Sequence Variants of a Nanobody Designed Against Glycine Cleavage System H Protein

The target was the glycine cleavage system H protein from Bacillota: MAVEQPQQWRVPEDRRYDDRHQWYLLIGSTVTVGITDYTQDTAGDILYLSVPRVGARIQAGEPMGSVESGKWVGQIYAPFDGVVVDANPRVEEDPQLLNRDPYGAGWICKIRPNRSEDVHRLLSPREYQALLLSLAAGSAH

The starting nanobody, numbered sequentially rather than by an antibody scheme, was: QLQLVESGGGLVQAGGSMRLSCAASRNTFFILMGWHRQAPGKQRELVAKIGVLSIDYADSVKGRFTISRDNTKNTVYLQMNSLKVEDTAVYYCAALSGDDESQYWGQGTQVTVSS

Backbone model:
Amino acid sequence: MAVEQPQQWRVPEDRRYDDRHQWYLLIGSTVTVGITDYTQDTAGDILYLSVPRVGARIQAGEPMGSVESGKWVGQIYAPFDGVVVDANPRVEEDPQLLNRDPYGAGWICKIRPNRSEDVHRLLSPREYQALLLSLAAGSAH
Amino acid sequence: QLQLVESGGGLVQAGGSMRLSCAASRNTFFILMGWHRQAPGKQRELVAKIGVLSIDYADSVKGRFTISRDNTKNTVYLQMNSLKVEDTAVYYCAALSGDDESQYWGQGTQVTVSS
């Protein structure tokens, strides 16, 4: 069985991550949420996106949106308790923005967490990189 | 050196239950903990994993197996219910450490399901 080198996925150094391949950027008291380069690459062209409604209360672990491509359907999960304070209208109108610019214009929503310190318990860029490397090593067989 | 030690394996009748445990030798932040298995003549496969926010199962064990972790004891568990003969394998604990970003493996524990 031939083994290809794993594709390099970008992991910006300015934000936090989780093991569901979402990213979190804390600016002031709000956290911007999106999907990582790993998710957009492995999902293929994203066709549909359901974003959370502004004002929605979220609980850690609950779905707060969904992402669909031709070959995959995934949930977007709340990382911690909080309230949705903004939602990106551009990604609902142009879901492939998540493929083209997952870390920038492809942001999905903004959350005000109940406890802002909970963001620091998410994965650092180095920890997320380690997670990605472990997935690639597992697929080498 | 950090060590993972599995326990709880053995012989069980089909339809029965068994609980595996895996304890880490020291307190370490784990990004992921999980269970893999290797049946005779087969490749090692993921059974279940538990991360900071997620739990994932192989399709073949969904609804029958439950993974959990106790961070105060640095222990991960695998509750296996409704066991089938095809669940027979050596079960390995695995963990990805956040402290040194390395993957660790246990020595394995044999699970044998008889019909």
């Amino acid at each position: 069985m031939a083994v290809e080198q794993p594709q390099q996925w970008r992991v910006p150094e300015d934000r936090r991550y989780d093991d569901r391949h979402q990213w979190y950027l804390l600016i002031g008291s709000t956290v911007t949420v999106g999907i990582t380069d790993y998710t957009q690459d492995t999902a293929g062209d994203i066709l549909y996106l359901s974003v959370p409604r502004v004002g929605a209360r979220i609980q850690a672990g609950e779905p707060m949106g969904s992402v669909e491509s031709g070959k995959w359907v995934g949930q977007i999960y709340a990382p911690f308790d909080g309230v949705v304070v903004d939602a990106n209208p551009r990604v609902e109108e142009d879901p492939q923005l998540l493929n083209r610019d997952p870390y920038g214009a492809g942001w999905i929503c903004k959350i005000r967490p109940n406890r802002s310190e909970d963001v620091h318990r998410l994965l650092s860029p180095r920890e997320y990189q380690a997670l990605l490397l472990s997935l690639a090593a597992g697929s080498a067989h | 050196q950090l060590q993972l030690v599995e326990s709880g394996g053995g012989l069980v009748q089909a339809g029965g239950s068994m609980r595996l445990s895996c304890a880490a030798s020291r307190n370490t932040f784990f990004i992921l903990m999980g269970w893999h298995r290797q049946a005779p003549g087969k490749q090692r496969e993921l059974v279940a994993k538990i991360g900071v926010l997620s739990i994932d199962y192989a399709d073949s064990v969904k609804g029958r197996f439950t993974i959990s972790r106790d961070n105060t004891k640095n222990t991960v568990y695998l509750q296996m219910n409704s066991l089938k003969v095809e669940d027979t394998a050596v079960y390995y604990c695995a963990a990805l450490s956040g402290d040194d970003e390395s993957q660790y493996w246990g020595q394995g524990t044999q699970v044998t399901v008889s019909s």

All structures and changes in binding described here were predicted by computation, and none was measured.

The first candidate carried K49M in CDR2, where the binder's lysine had no steady contact with the target. For predicted binding, the mutation was neutral, and the starting sequence remained the working design. M49 lay against target L135, but other contacts were both gained and lost, and these exchanges may have cancelled out.

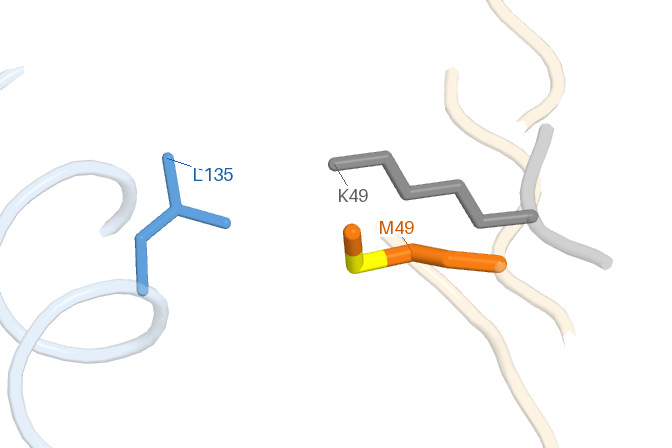
K49M is shown with target L135, with the old side chain in gray, the new one in orange and the target in blue. Here and below, any dashes link polar atoms that lie close in one sampled model; the discussion ignores those that don't recur across predictions.

L53G removed a CDR2 side chain that rested against target D18, P79 and L122, at a position also joined to target D19 by a backbone hydrogen bond. When binding was modelled, the result was a large loss relative to the working design. No reliable pose emerged. Glycine presumably gave up the packing and made the loop more flexible.

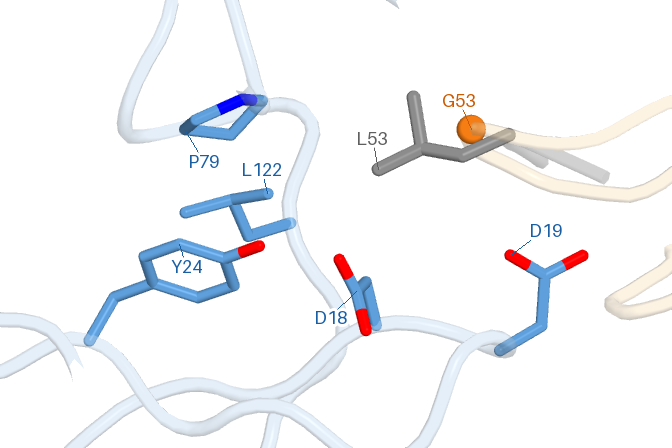
L53G is shown with target D18, D19, Y24, P79 and L122.

S54H replaced the neighboring serine, which touched target R20 and hydrogen-bonded to target D19 through both backbone and side chain. The prediction was strongly unfavorable, and the mutation was discarded. The complex could not be modelled with confidence, but a bulky imidazole may have fitted poorly where a small hydroxyl had met the aspartate.

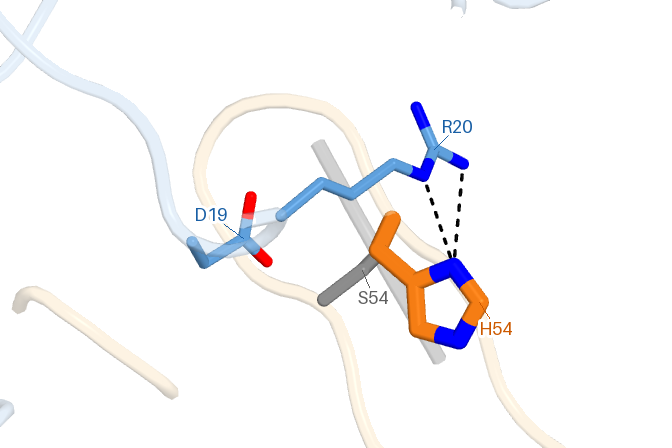
S54H is shown with target D19 and R20.

T28S removed a methyl group from a CDR1 residue with no persistent target contact. For predicted binding, it was detrimental, so threonine stayed. The candidate's pose was uncertain, and the contacts did not explain the loss.

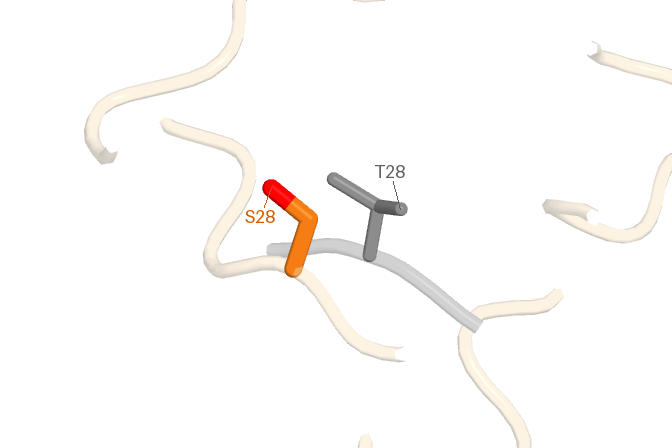
T28S is shown with no target residue close enough to be drawn.

L96Q put a polar amide in place of a CDR3 leucine that packed against target L131. Computed binding fell far below that of the working design. No dependable pose was obtained, although glutamine would plausibly be a poor partner for the target's leucine, since burying an amide without hydrogen bonds is costly.

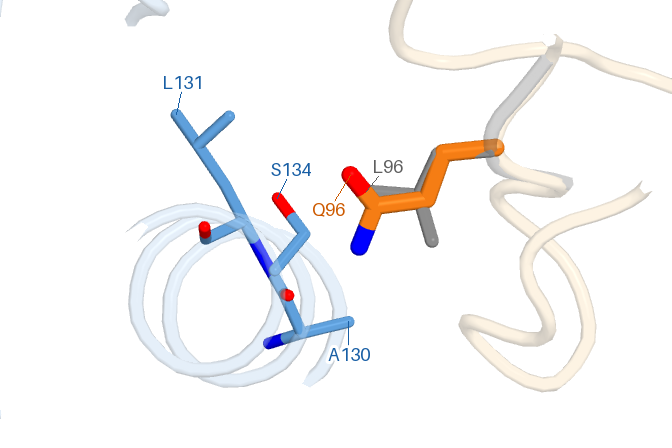
L96Q is laid onto the earlier design's pose, with target A130, L131 and S134.

L53I exchanged the CDR2 leucine lying against target D18, P79 and L122 for its isomer. The predicted effect was favorable, and this candidate became the working design. I53 kept the backbone hydrogen bond to target D19 and now packed against D18 and R20. Branching closer to the backbone may have steadied the loop or better fitted the nonpolar stems of these charged residues.

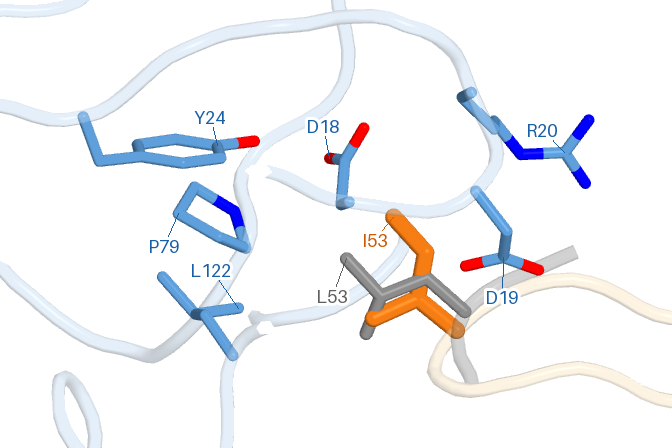
L53I is shown with target D18, D19, R20, Y24, P79 and L122.

V52N altered a CDR2 valine that contacted target D19 and L123 and made a backbone hydrogen bond to D19. The mutation was detrimental to modelled binding and was not kept. N52 preserved that bond and added one to the backbone of target R121, but lost the valine's packing. The new bond perhaps failed to repay the cost of drawing a short polar side chain out of water.

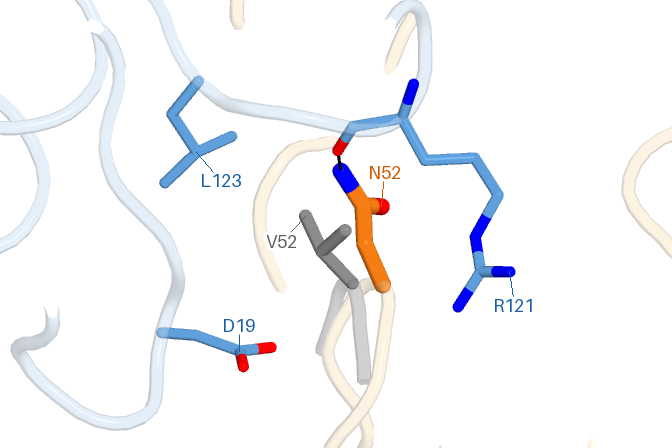
V52N is shown with target D19, R121 and L123.

A95S added a hydroxyl at the base of CDR3, where the alanine made no stable contact with the target. The predicted result was a large loss of binding relative to the working design. The binder could not be placed reliably, and the contacts offered no explanation, though the hydroxyl might have disturbed the packing that supports the loop.

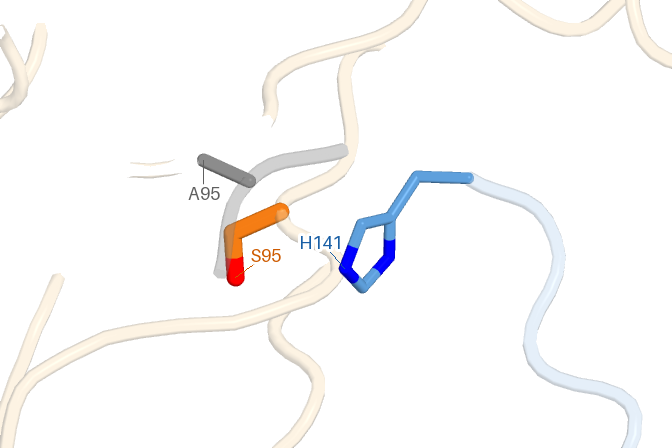
A95S is laid onto the earlier design's pose, with target H141.

E101L replaced a CDR3 glutamate that formed a salt bridge with target R126 and touched A130. The prediction was favorable, and the mutation joined L53I in the working design. L101 lay against target E127 and A130. Exposed salt bridges often contribute little, so covering this helix with a nonpolar group, while removing a negative charge near E127, probably outweighed the lost pairing.

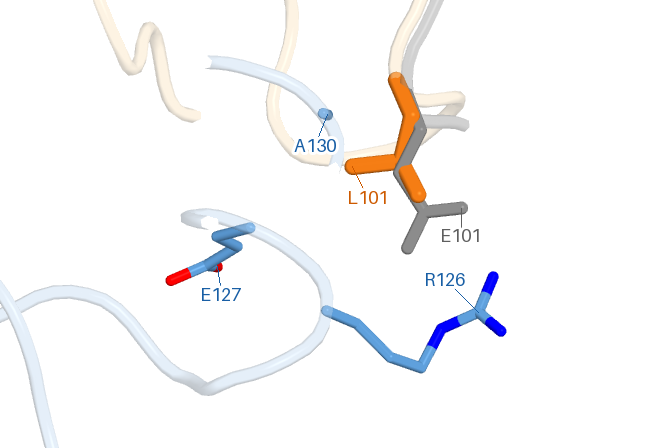
E101L is shown with target R126, E127 and A130.

S54H was then tried in this new background, where the serine still hydrogen-bonded to target D19 and touched R20. For predicted binding, it was detrimental, and serine was retained. H54 hydrogen-bonded to target D18 and R20 and packed against both, as well as D19. However, the serine's bonds to D19 were gone, binder D56 sat near that like-charged residue, and binder F29 and I31 lost contacts. Together these costs may have exceeded the gains, which included a salt bridge from binder K49 to target D19.

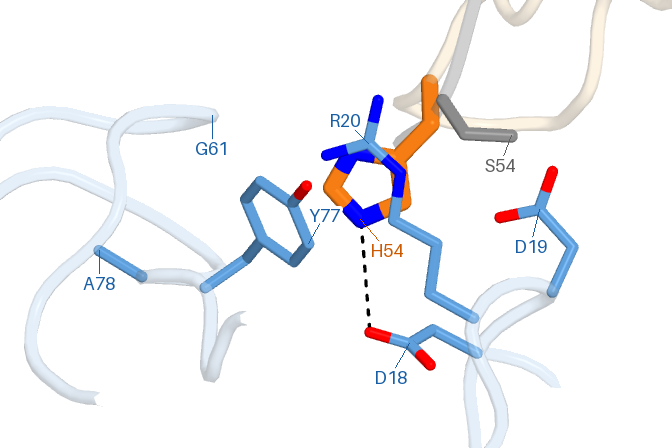
S54H is shown with target D18, D19, R20, G61, Y77 and A78.

I53Y introduced an aromatic ring where isoleucine packed against target D18 and R20. Modelled binding was on a par with the working design, which kept I53. Y53 preserved that packing and added hydrogen bonds to target R20 and the backbone of P79. The pose shifted, however, and binder F29 and V52 lost contacts, suggesting that room for the ring came at a price.

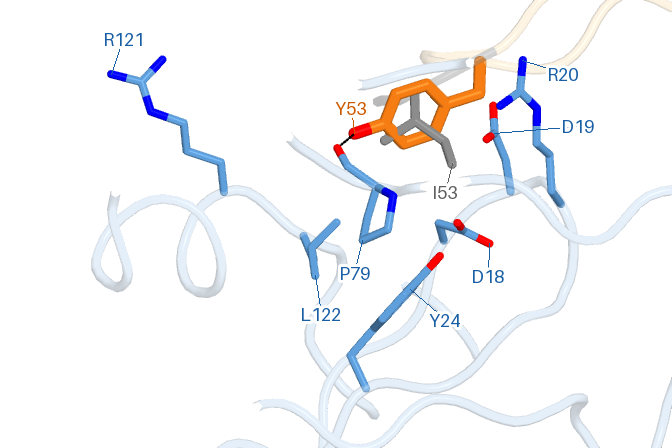
I53Y is shown with target D18, D19, R20, Y24, P79, R121 and L122.

V52A shortened the CDR2 valine, which by then touched target D18, D19 and L123. The mutation had no appreciable predicted effect and was not adopted. A52 kept only the backbone hydrogen bond to D19, while binder I53 and S54 gained contacts. The valine's packing therefore seemed either modest in value or easily compensated.

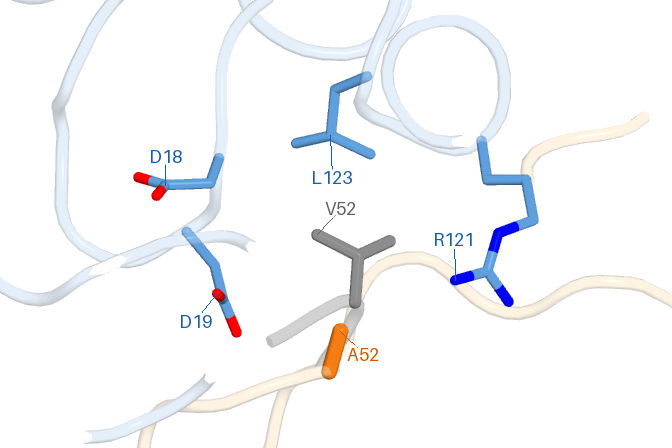
V52A is shown with target D18, D19, R121 and L123.

V52R put a long, positively charged side chain in place of the same valine, next to target D18, D19 and L123. For predicted binding, it was beneficial, and it entered the working design. R52 lay along target L123 and formed a salt bridge with E127, a pairing unavailable to alanine or asparagine and a likely source of the gain. Rearrangement may also have mattered, as binder K49 engaged target D19 while binder F29 and I31 lost contacts.

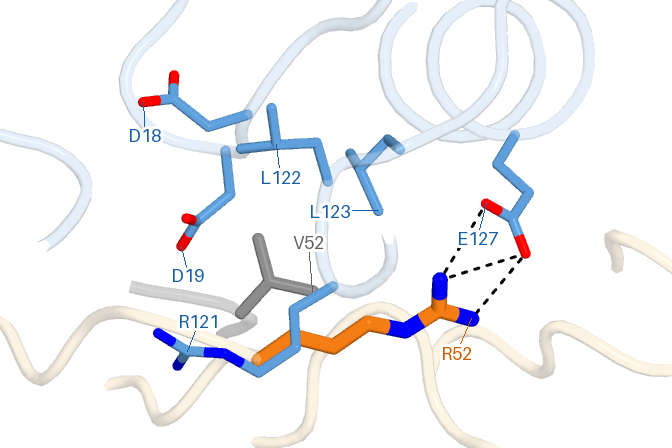
V52R is shown with target D18, D19, R121, L122, L123 and E127.

L96P changed the CDR3 leucine that now rested on target A130 and L131. When binding was computed, the result was a large loss against the working design, and no trustworthy pose was found. Proline may have distorted the backbone, but the similar outcome with glutamine pointed to a shared cause in the loss of the leucine's hydrophobic packing.

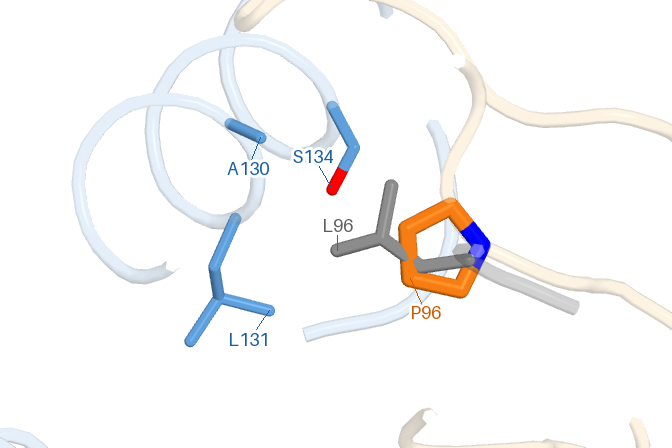
L96P is laid onto the earlier design's pose, with target A130, L131 and S134.

L32W enlarged a CDR1 residue that touched target D19 and H141. Predicted binding was essentially unaffected, so leucine stayed. In a shifted pose, W32 packed against target S134 and hydrogen-bonded to it. Binder R52 and I53 regained backbone bonds to target D19, but binder K49 lost its hold on that residue and R52 left target L123, apparently an even trade.

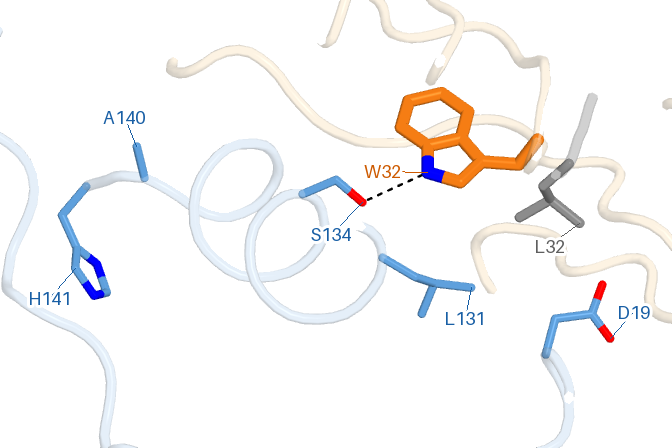
L32W is shown with target D19, L131, S134, A140 and H141.

The best design overall combined V52R, L53I and E101L, and was predicted to bind far better than the starting nanobody, with a confidently modelled interface. Its sequence was: QLQLVESGGGLVQAGGSMRLSCAASRNTFFILMGWHRQAPGKQRELVAKIGRISIDYADSVKGRFTISRDNTKNTVYLQMNSLKVEDTAVYYCAALSGDDLSQYWGQGTQVTVSS

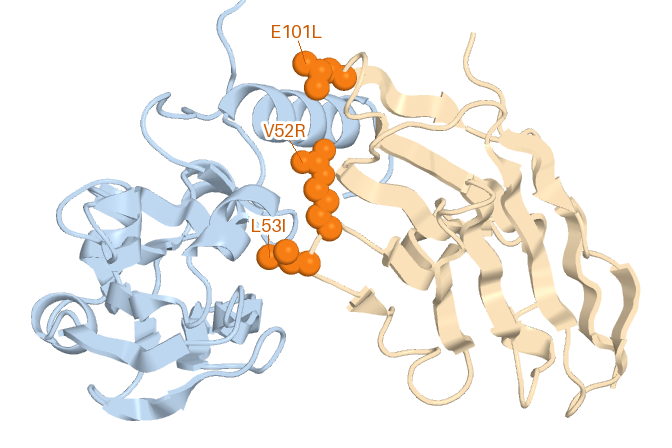
The whole final complex is shown with the target in pale blue, the binder in pale orange and the side chains that differ from the start as orange spheres.

Taken together, the predictions favored a binder that met target D18, D19 and R20 with CDR2, and the target helix bearing R126 to S134 with nonpolar CDR3 side chains. In CDR2, they favored arginine at position 52, long enough to cross target L123 and pair with E127. Position 53 appeared to need a substantial side chain, with isoleucine ahead of leucine and tyrosine about equal to isoleucine. At position 54, a small serine bonded to target D19 was preferred to histidine in both backgrounds. Binder K49 and D56 added salt bridges to target D19 and R20, respectively, in the final model, although their value there was not isolated. In CDR3, the predictions favored leucine at both 96 and 101, the former against target A130 and L131 and the latter against target R126, E127 and A130.

The predictions argued against asparagine at binder position 52, glycine at 53, histidine at 54, and glutamine or proline at 96. They also disfavored serine at 28 and 95, where the original residues had no steady target contact. Added hydrogen bonds or bulk did not by themselves improve predicted binding, which appeared to depend more on matching each side chain's shape and charge to the surface opposite it.